# Reshaping an antibody interface on a CoA-binding domain

The target was a CoA-binding domain-containing protein from Bacteroidota, and the binder an antibody Fv. All structures and binding outcomes here came from computation rather than experiment.

Target sequence: MTITKANIDIFLTHKNIAVIGASARTKKFGNEVIKELVKKGYAVYPIHLTAETLEGVKCYHSIGELPAEVQSIHISTNNKKANDIIVAAKQKGMTQIWVQQRSENEKTYDLANGVNMITNQCFLMHLGPVKGGHKFHRSIKSFFGKLPK

Starting Fv: VH: EVQLQESGPSLVKPSQTLSLTCSVTGDSITSGGWSWIRKFPGNKLEYMGYISTRGITYYHPSLKSRISITRDTSKNQHYLQLSSVTTEDTATYYCANFHGTYWGEGTLVTVSA VL: DIVLTQSPATLSVTPGDSVSLSCRASQSVFAALHWYQQKSHESPRLLIKYASTLVSGIPSRFSGSGSGTDFTLSINSVETEDFGMYFCQQELIAIYTFGGGTKLEIK

Backbone model:
């Protein structure tokens, strides 16, 4: 499956976005995703089984509880959980699915039909403008042709 | 049972602002997103825009300079304002939940001098 | 802008016939395509969401198929209550667009 810049741009136009994989106890990649999306003016819908808020944003406790306009989800759980989350998101009707790089496995690609699935990409490198370390990674990837065009 | 009802003027003069109210019963407007759609003479539907659960608005590009969708959660209502109307804005206006499983009855608004 | 082209514009049939209505998108919308019915003097009604998922309460004679750019709404054995307008709508890029519609009418 080839990820294009157009696929990424389509994903980023969806300003109502669920985030799953953030933690109430420790700062994980998903926590930074929530913070950066809020700064960029997105409506963020964190999903956590028990936490009432994450990064100051009120949580939902399952994909099934999400409002219908939430068509987009960022997944940064471990790869065993990610595929079950993709199935639940598709059953809910979500068409925009970002599986954070290193959250996917071989079976993840079998779940892509009918949806705009972004894999093997760092979300924060595309959410520009980028900050220090993330800008550096984007520059390196672009230089070696790894960012989609 | 969820019910939606549009209210507002049926006649608006050119250059004025069209203001419509959608009153929702049977559910809280904070439980989901809400849309405005209009149907022109000749059966053409136009998705005008929506307001999301968390208050983010999305507007049709051709309307972006003239449209405002807002809500009042204490009254369980959401609103459409369309400024600088012309006769081309004559249409039946509908409010709906996001995926359109619940629709208002629609209200015909005529723009005429 | 994503343009949705519906064909035919009008389809005249006798109750009991089976029919297919076409919607073509100017670019891939994946499965982000919905079908609505609107009868005279009524509000639109969602029939099919995400190309092929039948909405609860909609009769099983309705079905949807397709992905990408080509989509079909099928009605198996049309009933008299099915006459009216049918619209497709894309939900890939906000703001969403509707097709021009197909009128299903009695022959």
């Amino acid at each position: 499956m080839t990820i294009t810049k157009a696929n990424i741009d389509i994903f980023l136009t969806h300003k109502n976005i669920a985030v799953i994989g953030a933690s109430a106890r420790t700062k994980k990649f998903g926590n930074e995703v929530i913070k950066e999306l809020v700064k960029k003016g997105y409506a963020v819908y964190p999903i956590h089984l028990t936490a009432e808020t994450l990064e100051g944003v009120k949580c939902y406790h399952s994909i099934g509880e999400l409002p219908a306009e939430v068509q987009s989800i960022h997944i940064s759980t471990n790869n065993k959980k990610a595929n079950d989350i993709i199935v639940a998101a598709k059953q809910k009707g979500m068409t925009q699915i970002w599986v954070q790089q290193r959250s996917e496995n071989e079976k993840t690609y079998d779940l892509a039909n009918g949806v705009n699935m972004i894999t093997n990409q760092c979300f924060l490198m595309h959410l520009g403008p980028v900050k220090g370390g993330h800008k550096f990674h984007r520059s390196i990837k672009s230089f070696f042709g790894k960012l989609p065009k | 049972e969820v019910q939606l009802q549009e209210s507002g003027p049926s006649l608006v003069k050119p250059s004025q602002t069209l203001s419509l109210t959608c009153s929702v019963t049977g559910d809280s407007i904070t439980s989901g997103g809400w849309s405005w759609i209009r149907k022109f003479p000749g059966n053409k539907l136009e998705y005008m825009g929506y307001i999301s659960t968390r208050g983010i608005t999305y507007y049709h590009p051709s309307l972006k300079s003239r449209i405002s969708i807002t809500r009042d959660t204490s009254k369980n209502q959401h609103y459409l304002q369309l400024s600088s109307v012309t006769t081309e804005d004559t249409a039946t206006y509908y409010c709906a939940n996001f995926h359109g499983t619940y629709w208002g009855e629609g209200t015909l608004v005529t723009v005429s001098a | 802008d994503i343009v949705l082209t519906q064909s035919p514009a009008t389809l005249s049939v006798t109750p009991g016939d089976s029919v297919s209505l076409s919607c073509r998108a100017s670019q891939s919308v994946f499965a982000a395509l919905h079908w609505y019915q609107q009868k005279s003097h009524e509000s639109p009604r969602l029939l099919i969401k995400y190309a092929s998922t039948l909405v609860s309460g909609i009769p099983s004679r309705f079905s949807g198929s397709g992905s990408g750019t080509d989509f079909t709404l099928s009605i198996n054995s049309v009933e008299t209550e099915d006459f009216g307008m049918y619209f497709c709508q894309q939900e890939l890029i906000a703001i969403y667009t509707f097709g021009g519609g197909t009128k299903l009418e009695i022959k």

Numbering is sequential along each chain. Antibody residues are marked VH or VL, and unmarked residues belong to the target.

In the starting model, VH gathered around the loop holding P67, A68 and E69, while CDR-H2 also reached K15, N16 and the A43–Y45 strand. VL covered I10, H14, Q71, G93, T95 and G114–N116. Each step was compared with the baseline, the best design up to that point.

## Step 1

The first variant was VH G33->V + VH Y58->V + VH F98->R + VL E91->H. The VH G33 backbone had hydrogen-bonded to E69, VH Y58 had engaged K15, VH F98 had packed against A68 and E69, and VL E91 had grazed H14 and Q71.

Predicted binding was sharply reduced, and the starting design stayed. No reliable pose emerged, so the loss could not be traced to particular contacts.

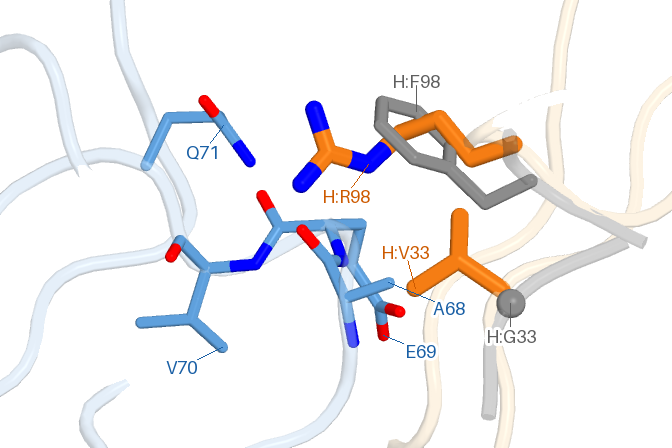
VH F98->R and VH G33->V overlaid on the earlier pose near A68, E69 and Q71, with old side chains gray, new ones orange and target residues blue. The close-ups each come from a single predicted structure, whose polar contacts are dashed; the discussion ignores those that don't recur across predictions.

## Step 2

VL A94->P altered a CDR-L3 residue with no persistent target contact.

The modelled interaction got stronger, making this the baseline. The proline packed against H14, and its ring may also have stiffened the loop. Elsewhere, VH R54 gained contacts with Y45 and K58, while VH Y50 lost its hydrogen bond to N16.

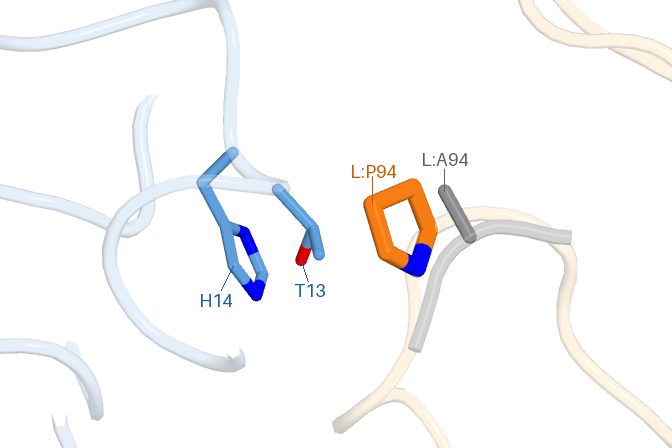
VL A94->P beside T13 and H14.

## Step 3

Next came VH G32->D + VH T53->S + VH H99->R + VH G100->L. VH T53 had hydrogen-bonded to E69 and touched Y45 and P67, and VH H99 had rested on A68. VH G32 only skimmed P67 and E69, and VH G100 had no steady partner.

This set outperformed the baseline in silico and was carried forward. VH R99 reached the backbone of K92 and G93, VH S53 kept the E69 bonds, and VH L100 found no partner. The arginine's reach plausibly helped, though it was not tested alone. The gain came despite VH D32 placing negative charge near E69.

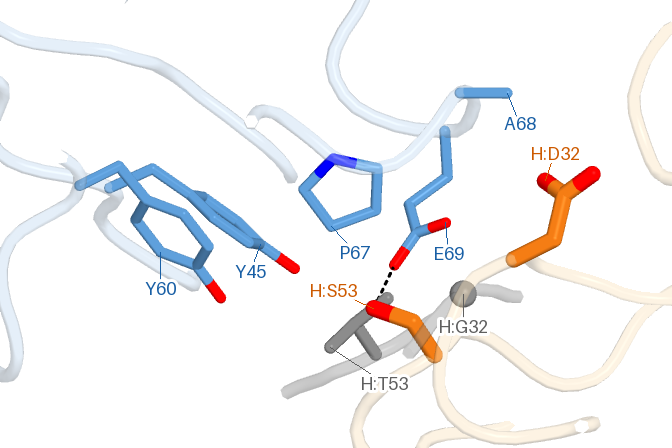
VH T53->S and VH G32->D near Y45, P67, A68 and E69.

## Step 4

In VH R54->T + VH R99->G + VL Y50->F, all the original side chains had hydrogen-bonded to target backbone: VH R54 at V44, VH R99 at K92 and G93, and VL Y50 at G93.

The combination was predicted to be severely damaging and was dropped. VH T54 still packed on Y45, and VL F50 against G93 and T95, but those bonds were gone. Packing alone apparently could not compensate.

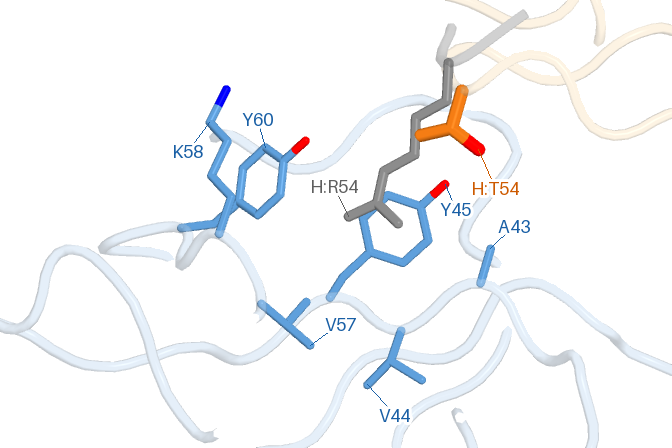
VH R54->T beside A43, V44 and Y45.

## Step 5

This step combined VH F98->Y + VL E91->I + VL Y96->F around Q71. VH F98 had lain against A68, E69 and Q71, VL E91 had hydrogen-bonded to Q71, and VL Y96 had just brushed it.

Predicted binding improved, and all three were kept. VH Y98 added a hydrogen bond to Q71, VL I91 bonded to it through its backbone, and VL F96 stayed peripheral. Removing a partly buried charge may have helped, but the contributions could not be separated.

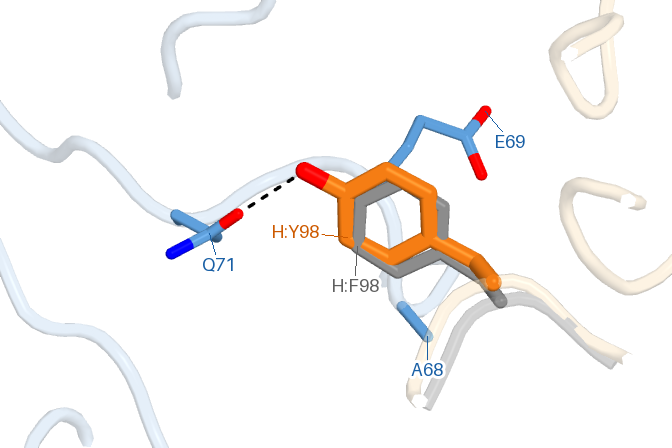
VH F98->Y against A68, E69 and Q71.

## Step 6

The replacements were VH Y98->F + VL A32->L + VL I93->L. VH Y98 had carried its new bond to Q71, VL A32 had hardly reached T95, and VL I93 had sat on I10.

The modelled interaction strengthened, giving a new baseline. VL L32 packed against T95 and V115, VL L93 stayed on I10, the VL L92 backbone bonded to Q96, and VL P94 reached T13. Fuller VL packing probably outweighed the lost tyrosine hydroxyl, which appeared dispensable.

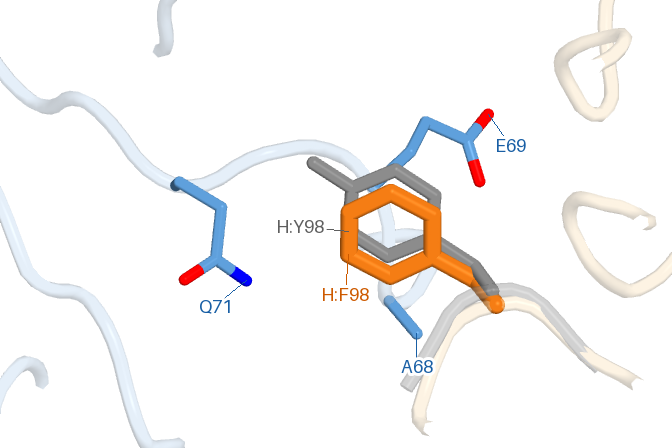
VH Y98->F against A68, E69 and Q71.

## Step 7

VL F30->T replaced the CDR-L1 ring lying across G114, V115 and N116.

The variant underperformed in silico and was discarded. Threonine scarcely reached the surface, VL A31 lost its packing and backbone hydrogen bond with G114, and VL L32 left V115. The phenylalanine therefore seemed to seat its neighbours as well as itself.

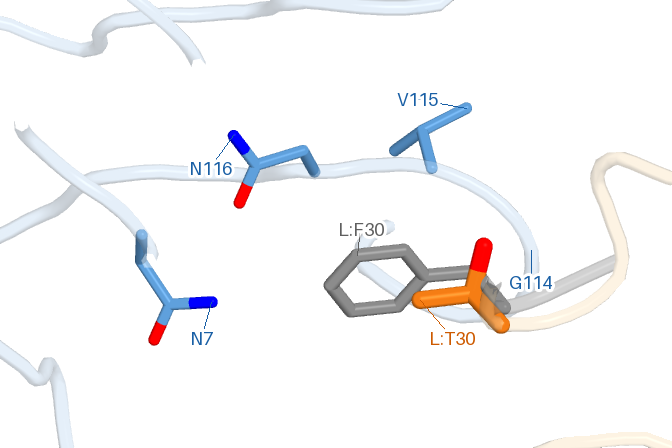
VL F30->T beside G114, V115 and N116.

## Step 8

VH F98->I + VL F30->L + VL L32->A changed the side chains covering A68, E69 and Q71, the G114–N116 stretch, and T95 and V115, respectively.

Predicted binding fell steeply, so the baseline held. VH I98 missed Q71, VL L30 and VL A31 lost G114, and VL A32 only grazed T95. The replacements were all hydrophobic but smaller, suggesting that size and shape mattered.

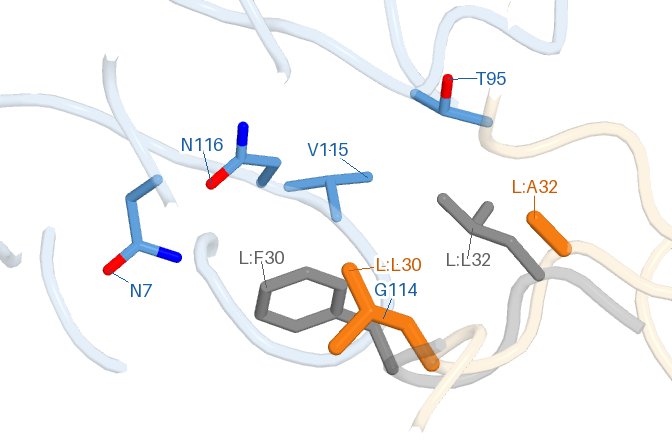
VL F30->L and VL L32->A near T95, G114, V115 and N116.

## Step 9

VL L93->T put a small polar residue where leucine had packed against I10.

Predicted binding was essentially unchanged, and leucine was retained. Threonine gave up I10 and only brushed H14. That packing probably contributed little, perhaps because VL L92 also covered I10.

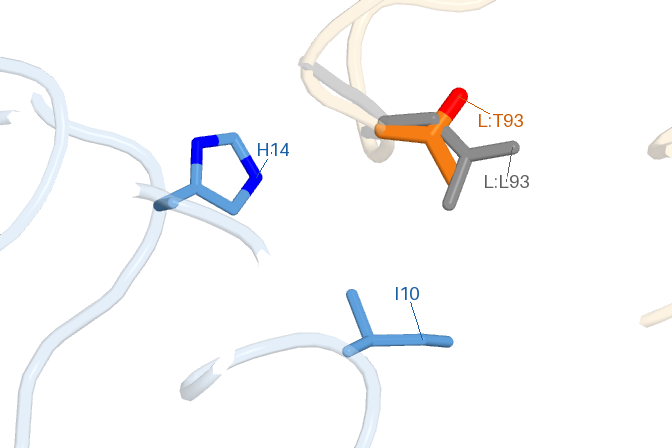
VL L93->T near I10 and H14.

## Step 10

VH D32->K reversed the charge of a residue close to the acidic E69.

The replacement was predicted to be tolerated, without benefit, and aspartate stayed. Lysine made only glancing contact with E69 and formed no salt bridge. Charge here seemed to matter little, possibly because water screened it.

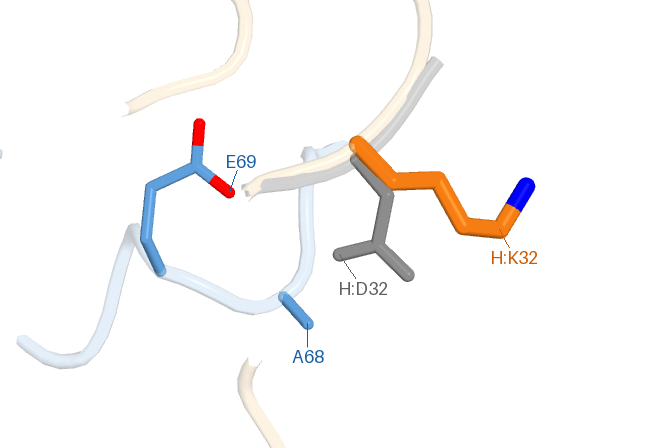
VH D32->K near A68 and E69.

## Step 11

The next variant carried VH S53->D + VH F98->M + VL F30->L. VH S53 had touched P67 and hydrogen-bonded to E69, VH F98 had covered A68, E69 and Q71, and VL F30 had spanned G114–N116.

The modelled interaction became much weaker, leaving the baseline in place. VH D53 gained a bond to Y45 but traded its side-chain bond to E69 for a like-charge encounter. VH M98 retained only E69, and VL L30 lost G114. Repulsion and poorer packing may both have contributed.

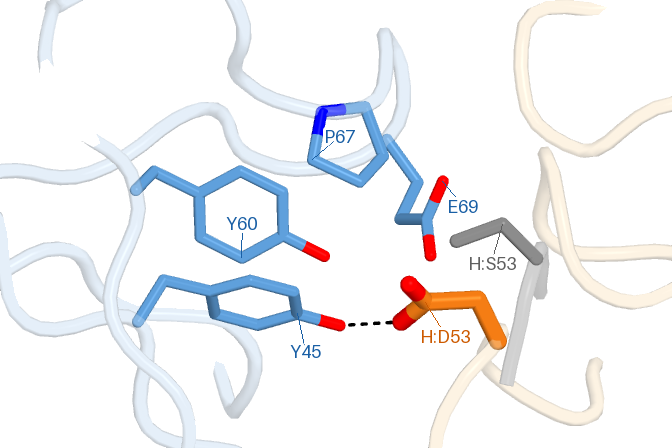
VH S53->D among Y45, P67 and E69.

## Step 12

In VH R99->Y + VL F30->Y + VL Y50->P, the outgoing residues had contacted A68 and K92, G114–N116, and G93, respectively.

This variant underperformed badly in silico and was set aside. VH Y99 bonded to Q71 instead of K92, and VL P50 lost the target. VL Y30 bonded to N7 and N116, but CDR-L1 lost G114 and V115. The new polar contacts apparently did not repay those losses.

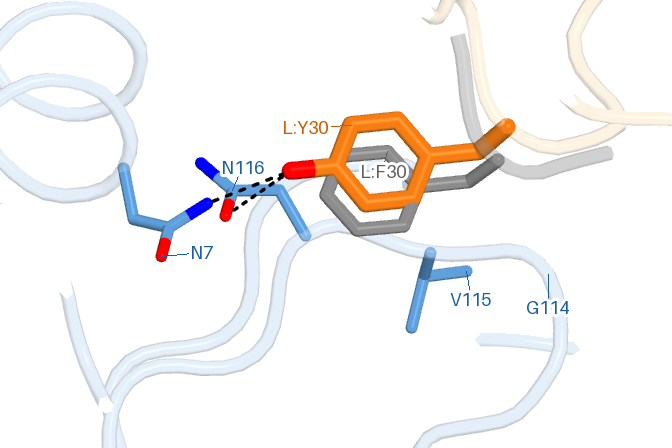
VL F30->Y near N7, G114, V115 and N116.

## Step 13

This step introduced VH R54->W + VH Y58->W + VL I91->S + VL L92->V. VH R54 had engaged V44 and Y45, and VH Y58 had engaged K15 and N16. VL I91 had grazed T95, while VL L92 touched I10 and bonded through its backbone to H14 and Q96.

Predicted binding was greatly reduced, and nothing was kept. Both tryptophans packed, but the bonds to V44 and N16 vanished, as did that from VL Y50 to G93. With VL positions 91 and 92 keeping their contacts, lost hydrogen bonding was a plausible cause.

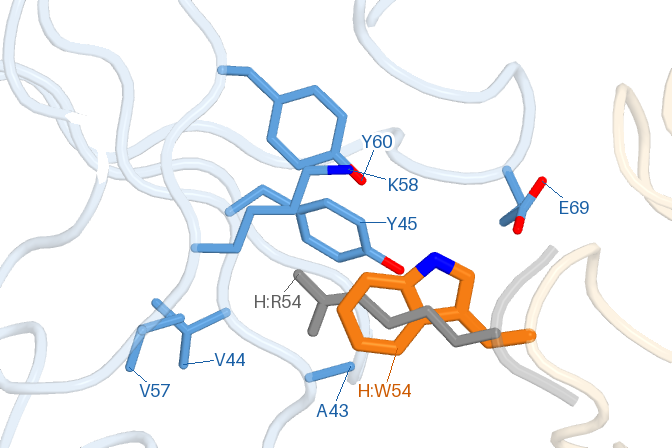
VH R54->W beside A43, V44 and Y45.

## Step 14

VH R99->T + VL F30->Q + VL Y50->T + VL L92->I altered the partners of A68 and K92, of G114–N116, of G93, and of I10, H14 and Q96, in that order.

The set was predicted to be damaging and was not adopted. VL I92 preserved the leucine's contacts, but both threonines seemed too short to reach their partners. VL Q30 bonded to N116, while CDR-L1 again lost G114 and V115.

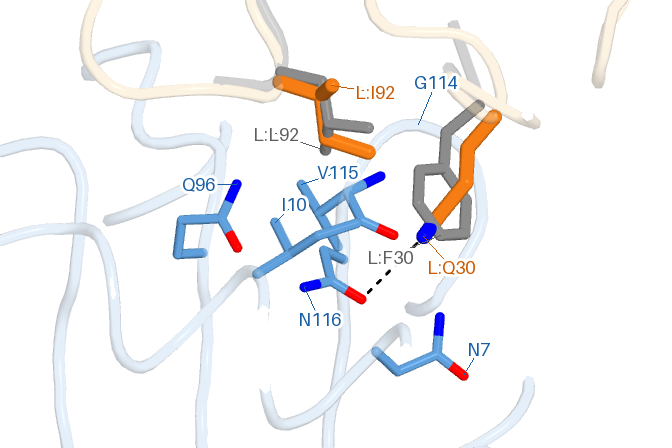
VL L92->I and VL F30->Q near I10, Q96 and G114–N116.

## Step 15

Here the replacements were VH I56->V + VL Y50->L + VL L93->E. VH I56 had brushed A43, VL Y50 had packed against and bonded to G93, and VL L93 had touched I10.

The modelled interaction got weaker, and the baseline stood. VH V56 and VL L50 had no lasting contacts, and VL E93 merely grazed H14. Since giving up I10 had been tolerated in step 9, losing the tyrosine was the likelier cause, although the added charge could have contributed.

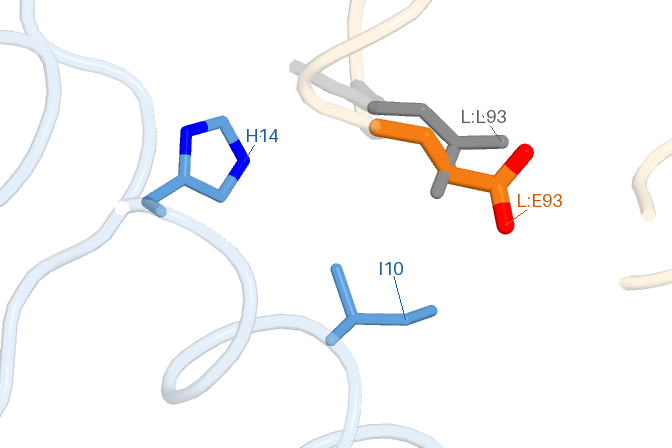
VL L93->E near I10 and H14.

## The resulting design

The step 6 design was the best overall, with a confidently modelled interface and much stronger predicted binding than the start. It carried VH G32->D + VH T53->S + VH H99->R + VH G100->L + VL A32->L + VL E91->I + VL I93->L + VL A94->P + VL Y96->F.

Final Fv: VH: EVQLQESGPSLVKPSQTLSLTCSVTGDSITSDGWSWIRKFPGNKLEYMGYISSRGITYYHPSLKSRISITRDTSKNQHYLQLSSVTTEDTATYYCANFRLTYWGEGTLVTVSA VL: DIVLTQSPATLSVTPGDSVSLSCRASQSVFALLHWYQQKSHESPRLLIKYASTLVSGIPSRFSGSGSGTDFTLSINSVETEDFGMYFCQQILLPIFTFGGGTKLEIK

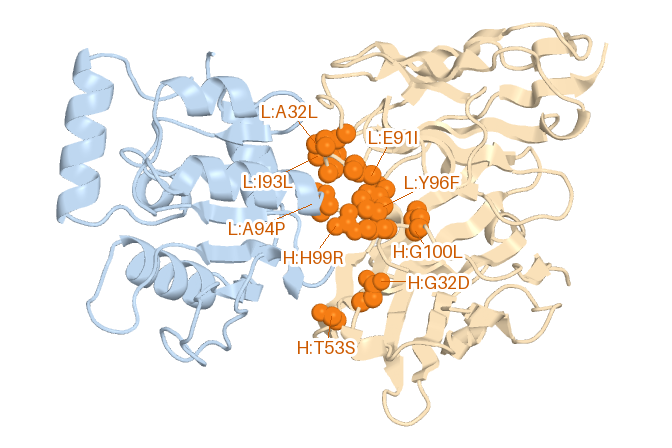
The final complex, with the target pale blue, the binder pale orange and side chains differing from the start as orange spheres.

## What the predictions favored

The clearest preferences, from single replacements, were proline at VL 94 against H14 and phenylalanine at VL 30 across G114–N116. Grouped replacements supported leucine at VL 32 against T95 and V115, and an aromatic ring at VH 98 over A68, E69 and Q71.

The predictions also favored long hydrogen-bond donors that reached exposed target backbone: VH R54 to V44, VH R99 to K92 and VL Y50 to G93. The better designs kept VH Y58 at K15 and N16, and VH G33 with a small hydroxyl residue at VH 53 beside E69. None of these was tested alone.

VH 32 tolerated either charge, and VL 93 accepted threonine. The changes to avoid were shrinking the main packing residues, trading backbone-directed hydrogen bonds for packing alone, and probably putting an acid at VH 53 next to E69.